# Editing a minibinder against a MaoC family acyl dehydratase

A glutamate projects from a helix of the target, a MaoC family acyl dehydratase, offering its negative charge beside a nonpolar patch of valine and proline. A 63-residue minibinder was designed against this site and then edited. The structures and binding effects that follow, however plausible, were computed and not measured.

Target sequence: MTTYFEDRSEGDTDRFGSYHVTEAEIVEFATTYDPQWFHTDPVRAESASIYGRLIASGWHTAAMTMRMLVDHRLRDAKALGALGVDDLRWPNPVFPGETLSVETEVVETRRSEGAPERGIVRTDVRTVDDTDETKLEMTPIVLYASREA

Starting design: MSDIERYVKEKYAENFEDIKKAVDYLVARYGDDESVHAIYARAYSQQFGITEEDFLAFVRSRR

This is the structural model for those sequences.
Amino acid sequence: MTTYFEDRSEGDTDRFGSYHVTEAEIVEFATTYDPQWFHTDPVRAESASIYGRLIASGWHTAAMTMRMLVDHRLRDAKALGALGVDDLRWPNPVFPGETLSVETEVVETRRSEGAPERGIVRTDVRTVDDTDETKLEMTPIVLYASREA
Amino acid sequence: MSDIERYVKEKYAENFEDIKKAVDYLVARYGDDESVHAIYARAYSQQFGITEEDFLAFVRSRR
């Protein structure tokens, strides 16, 4: 079923996803996009990192979050793109072997001024592990097509 | 010491101890998983200046 602007309501909550994080994918992502040693070298991370282990790049955590959002929320939505992301934070690191899921809450919907064919949906997003520890928080601002325009 | 290990030690002397630690870790954790070996060969090639080919040859010689 296709999701339009009118199908998102303030206060709507959801929880979804089950993303298993491997060491190899952490190294692969970081080698391309954030090749700091504590993201690419598990041997050195174990002995020298402030966390004592390899950790995912924060941008990799955002990418894994986005994948779950696409798979469970956006694939069948008339999302026209994002205007930005408010309040991006990484409260805790992601370690190899963790499983991630996403919690969402729609916090604002409004039609775009001067453009009745579309509206803005702001959604609080929280990425958590199996113990409910928060790994990422952000509030994407997503533009949706309106069914009524 | 294998012929490959000696070759790597001579060619990459400055970083050899770190390269050896990386190879030993990879063999102990991932055994014969060549797709994982390739990922790490790229990462360590960037870090230590060892070619992916030489790194993977060292990995194969240890496993």

The glutamate is E23. In the starting design it formed a salt bridge with binder R29 and hydrogen bonds with binder Y25, Y30 and Y40. The binder's second and third helices also covered target V27, P42 and V43 and reached T40 and D41. Each variant was made from, and compared with, the best design so far, called the template.

## K21Y and Y40I

With K21Y in helix 2 and Y40I in helix 3, the variant was expected to be a weaker binder. K21 had only grazed target V43, whereas Y40 had hydrogen-bonded to E23 and rested against E23, A24, V27 and P42. Isoleucine lacks both the ring and the hydroxyl, but the variant could not be placed reliably, and either edit may have been responsible.

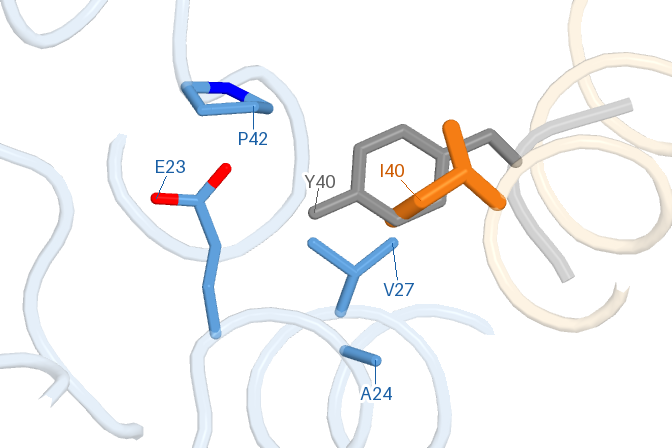
Y40I beside target E23, A24, V27 and P42, with the old side chain gray, the new one orange and the target's residues blue. Only one of the repeated predictions is pictured each time, with dashes for its possible hydrogen bonds; the text counts only contacts that most of the models share.

## A43Y

A43Y, in helix 3, made binding less likely by the model. The alanine had lain just within reach of target V27, T31 and T40. No trustworthy pose emerged with tyrosine, perhaps because the gap was too small for a ring.

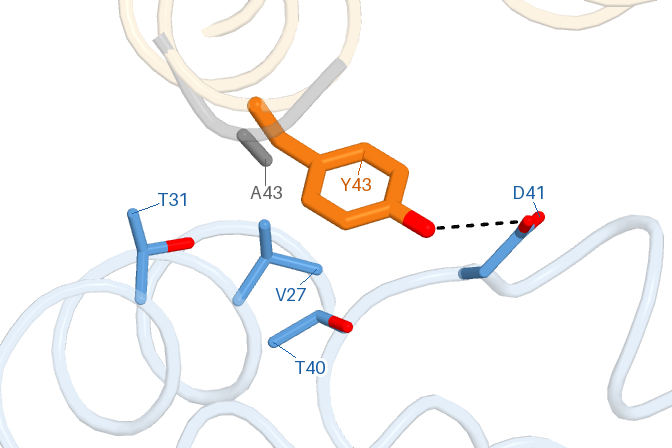
A43Y with target V27, T31, T40 and D41.

## Y40V

The modelled interface deteriorated with Y40V alone, and the binder's position became uncertain. Valine is nonpolar but short, and probably could not span the target surface from E23 to P42 as tyrosine had.

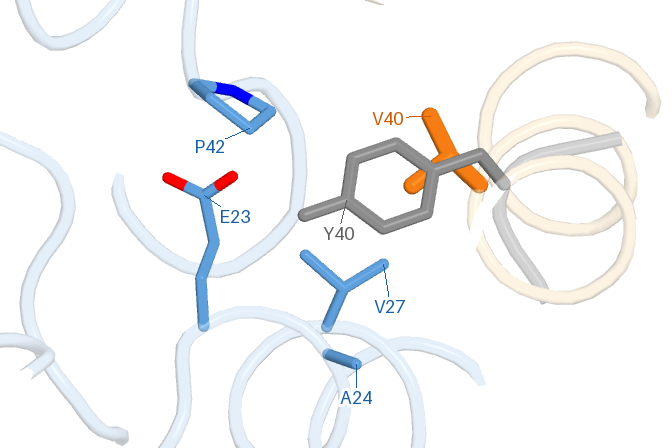
Y40V with target E23, A24, V27 and P42.

## K21Y and Y40L

Pairing K21Y with Y40L gave a weaker predicted binder, with no dependable pose. Leucine reaches farther than valine but offers no flat face to target V27 and P42. The tyrosine introduced at binder position 21, near target V43, may also have contributed.

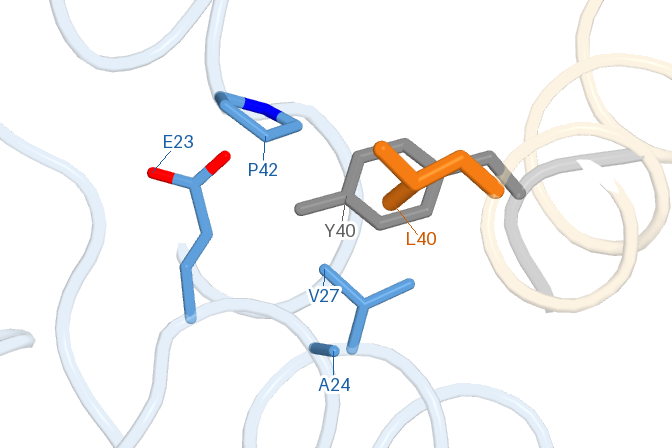
Y40L with target E23, A24, V27 and P42.

## Y40L and R42E

Y40L with R42E, both in helix 3, was less likely to bind by the model. Besides removing the ring, this reversed a charge that had brushed target E28 and T31. A glutamate could be repelled by E28, although without a reliable pose that remained an inference. The template was still the starting design.

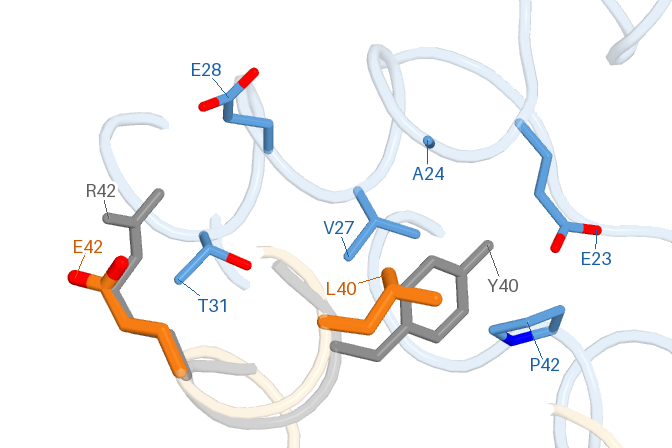
Y40L and R42E, overlaid on the template's pose, with target E23, A24, V27, E28, T31 and P42.

## K21R

K21R left predicted binding about the same. Arginine kept the positive charge and, like lysine, only skimmed target V43. Elsewhere, binder A43 settled against target T31 while binder Y40 drew back from E23 and A24. The edit was not kept.

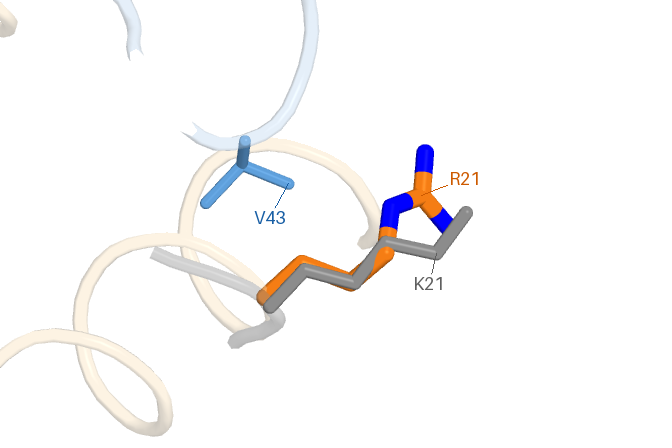
K21R with target V43.

## V36Q

The modelled interface was essentially no better or worse with V36Q, in helix 3. Valine had made no lasting target contact, and glutamine just reached A24. Binder Q47 switched its hydrogen bond from target T40 to D41, and binder Y30 lost its bond to E23. This edit was also set aside.

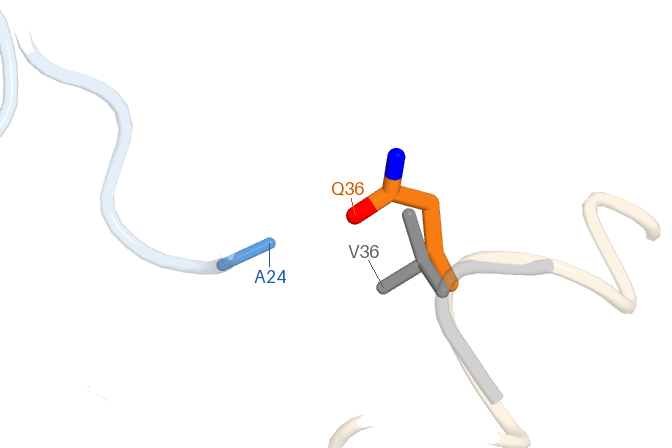
V36Q with target A24.

## I39V and Q47R

I39V and Q47R, both in helix 3, were expected to weaken binding. I39 had lain against target V27 and E28, and Q47 had hydrogen-bonded to target T40. Valine may have covered too little surface, or arginine may have suited the threonine poorly. The pose was too uncertain to tell.

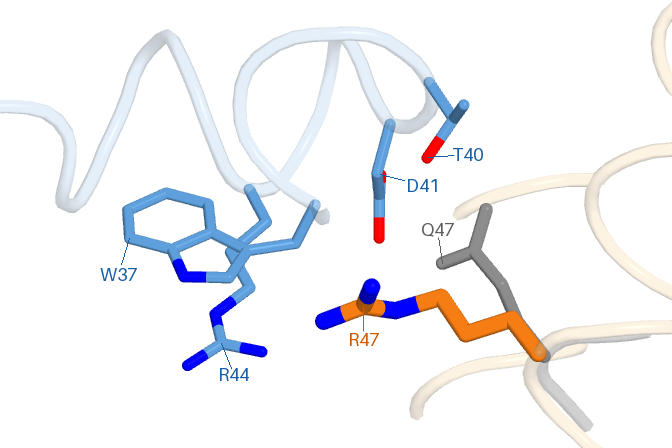
Q47R with target W37, T40, D41 and R44.

## Y44R and Q47R

With Y44R and Q47R, the modelled interface deteriorated. Binder Y44, in helix 3, had both leaned on target D41 and hydrogen-bonded to it. Arginines might seem natural partners for an aspartate, but no convincing complex formed. The target's own R44 lies nearby and may make added positive charge less welcome.

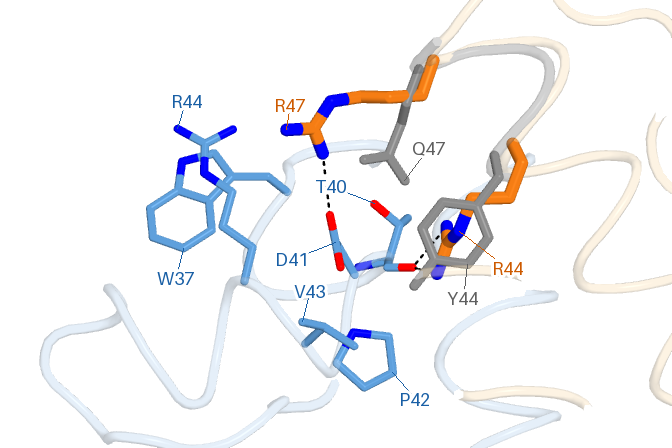
Y44R and Q47R with target W37, T40, D41, P42, V43 and R44.

## Y25S

Y25S, in helix 2, made the design less likely to bind by the model and left its placement in doubt. Tyrosine had covered target P42 and V43 while hydrogen-bonding to E23. Serine retains a hydroxyl but is presumably too short to do either job.

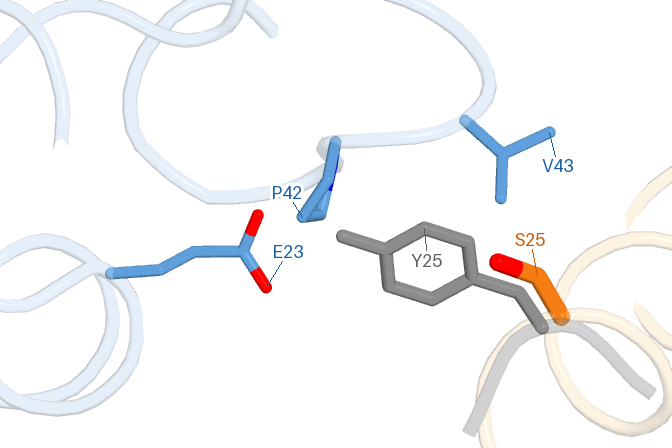
Y25S with target E23, P42 and V43.

## A43V and Y44R

The variant carrying A43V and Y44R was expected to bind more weakly, and its pose was unresolved. Valine added branched bulk near target V27, T31 and T40, while arginine replaced the ring that had lain on D41. Crowding and the lost ring were both plausible causes.

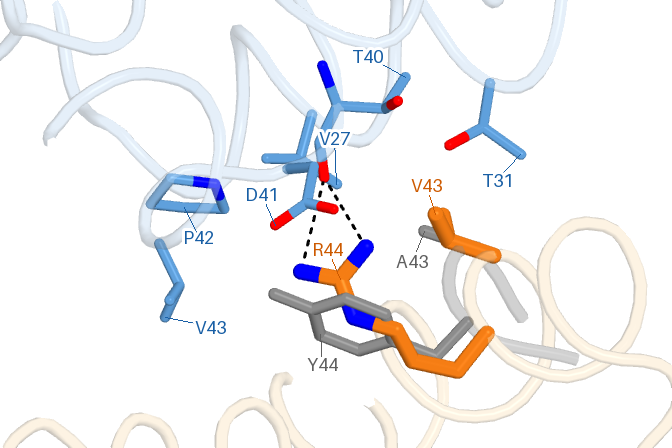
A43V and Y44R with target V27, T31, T40, D41, P42 and V43.

## Y40F

Y40F was expected to be a much stronger binder. Phenylalanine gave up the hydrogen bond to target E23 and the contact with A24, but still pressed against E23, V27 and P42. Since isoleucine, valine and leucine had all appeared in poorer variants, the ring seemed to be what mattered. A hydroxyl pays a price for leaving water, perhaps poorly repaid here, where E23 had other partners. This variant became the template.

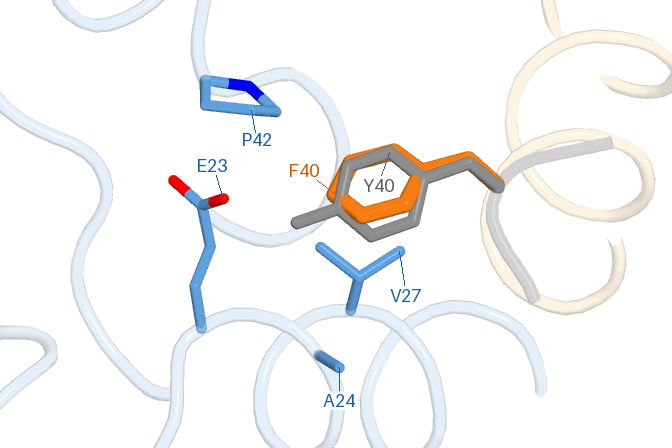
Y40F with target E23, A24, V27 and P42.

## Y25F and Y44M

The modelled interface deteriorated sharply with Y25F and Y44M. F25 stayed on target P42 and V43 but lost both its hydrogen bond and its packing with E23. M44 lost tyrosine's hold on D41 and only grazed target T40. Binder F40 also slipped off E23, and a new bond from binder Q46 to the backbone of target T31 did not compensate. Unlike the hydroxyl at position 40, one or both of these may have been needed.

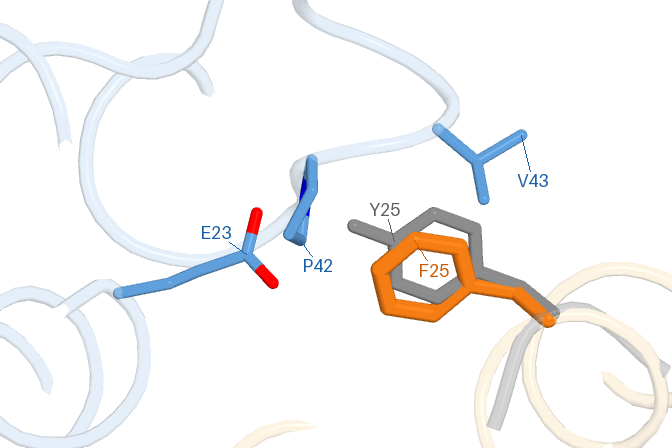
Y25F with target E23, P42 and V43.

## R29K and F48Y

R29K in helix 2 and F48Y in helix 3 made binding more likely by the model. Lysine preserved the salt bridge with target E23. F48 had scarcely reached target D41, whereas the new hydroxyl of Y48 hydrogen-bonded to it. That bond was a plausible source of the gain, though neither edit was tried alone. Both entered the template.

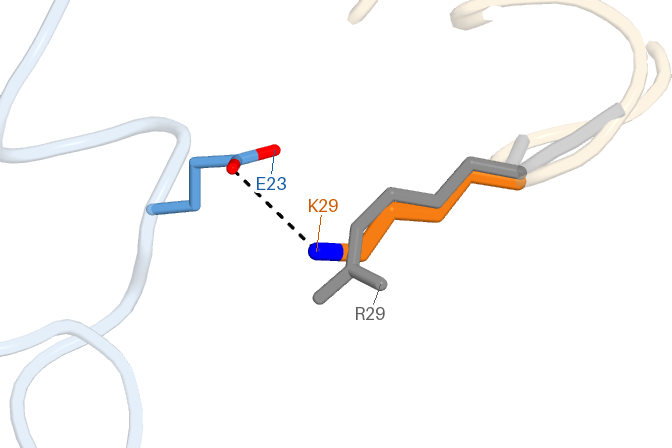
R29K with target E23.

## K21H and I39Y

K21H with I39Y gave a far weaker predicted binder that could not be placed with confidence. Histidine replaced a marginal contact with target V43, and tyrosine replaced the isoleucine fitted against V27 and E28. The larger ring at position 39 may have crowded that target helix, but its effect was not isolated.

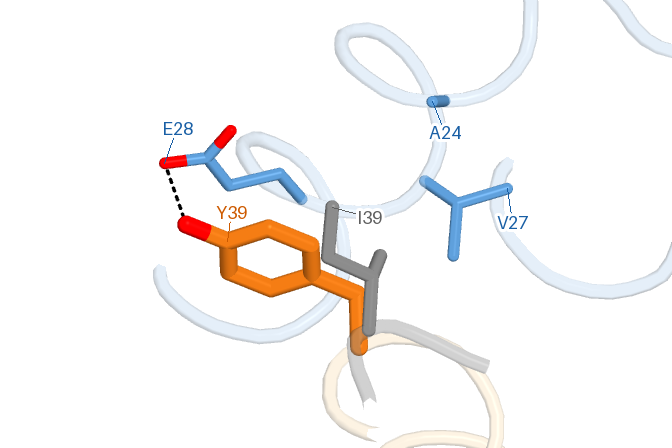
I39Y with target A24, V27 and E28.

## M1R and A22G

The modelled interface improved with M1R, in the N-terminal loop, and A22G, in helix 2. Position 1 had no sustained target contact before or after, and glycine lost alanine's faint touch on V43. Binder Q47 came to rest on target W37 and traded its hydrogen bond with D41 for one with T40, while binder Y44 stopped packing against D41. The binder may have shifted slightly, but the edited residues' own contacts did not explain the gain. Both edits were carried forward.

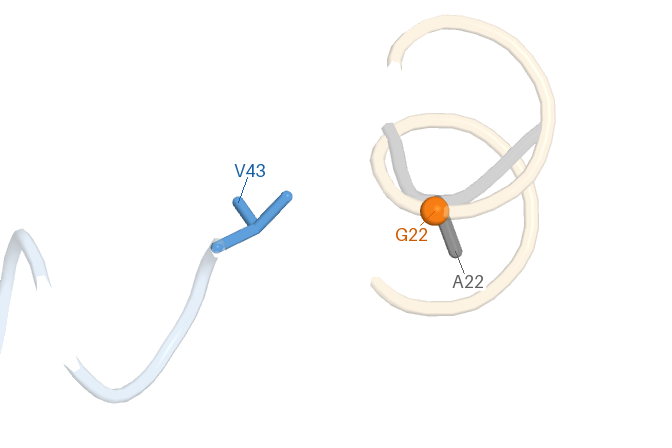
A22G with target V43.

## Y30N

Y30N, in helix 2, was expected to be a weaker binder. The hydrogen bond to target E23 disappeared, and binder Q47 lost its contact with W37. Asparagine can donate hydrogen bonds too, but was probably too short to reach the glutamate. The template stayed as it was.

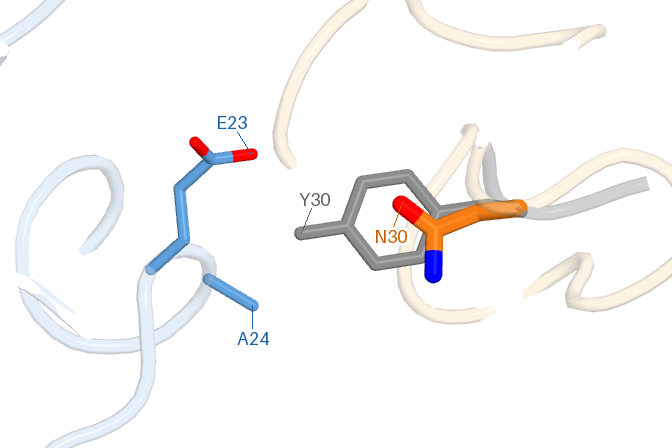
Y30N with target E23 and A24.

## R42Q and Y48V

With R42Q and Y48V, both in helix 3, binding became much less likely by the model. Glutamine lay against target T31 as arginine had, though without a positive charge near E28. Valine lost the hydrogen bond to D41 and made no lasting contact, and binder Q47 left W37. The changed contacts pointed toward position 48, but the lost charge could also have mattered.

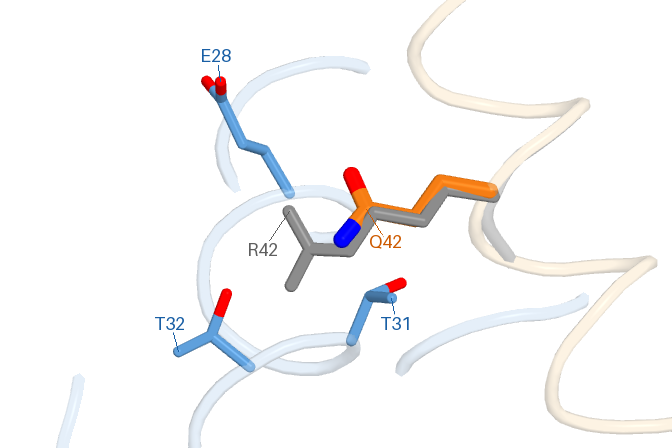
R42Q with target E28, T31 and T32.

## The resulting design

The best design combined M1R, A22G, R29K, Y40F and F48Y. It was expected to be a much stronger binder than the starting design, and its interface was predicted with confidence.

Final design: RSDIERYVKEKYAENFEDIKKGVDYLVAKYGDDESVHAIFARAYSQQYGITEEDFLAFVRSRR

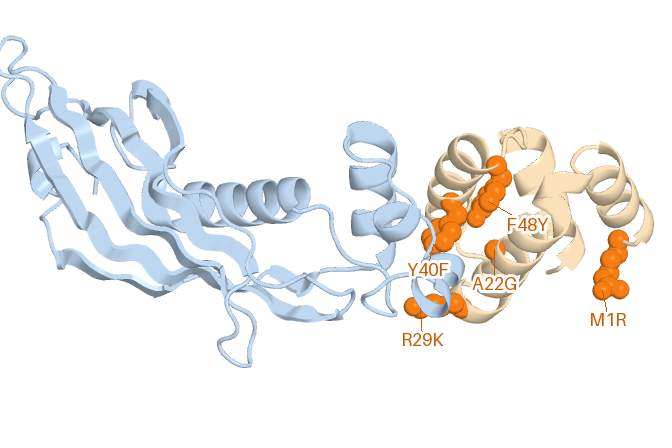
The whole final complex, with the target pale blue, the binder pale orange and the side chains that differ from the start as orange spheres.

## What this target wants from a binder

The predictions favor long polar side chains around target E23: tyrosines at binder positions 25 and 30, and lysine or arginine at 29. On the neighboring nonpolar surface, they favor the ring of Y25 over target P42 and V43, phenylalanine at 40 over V27 and P42, and isoleucine at 39 against V27 and E28.

At target D41, they favor tyrosine hydroxyls from binder positions 44 and 48, although the evidence comes from paired edits. Binder Q47 completes this side by meeting target W37 and T40, while binder R42 and Q46 meet T31.

The predictions argue against aliphatic replacements at binder position 40, short side chains at 25 or 30, and bulk at 43. Less certainly, they discourage resizing 39, placing arginine at 44 or 47, and removing the positive charge at 42. A hydroxyl is best judged by its position: the model favored keeping those of Y25 and Y30 within reach of E23, yet strongly preferred the bare ring at 40.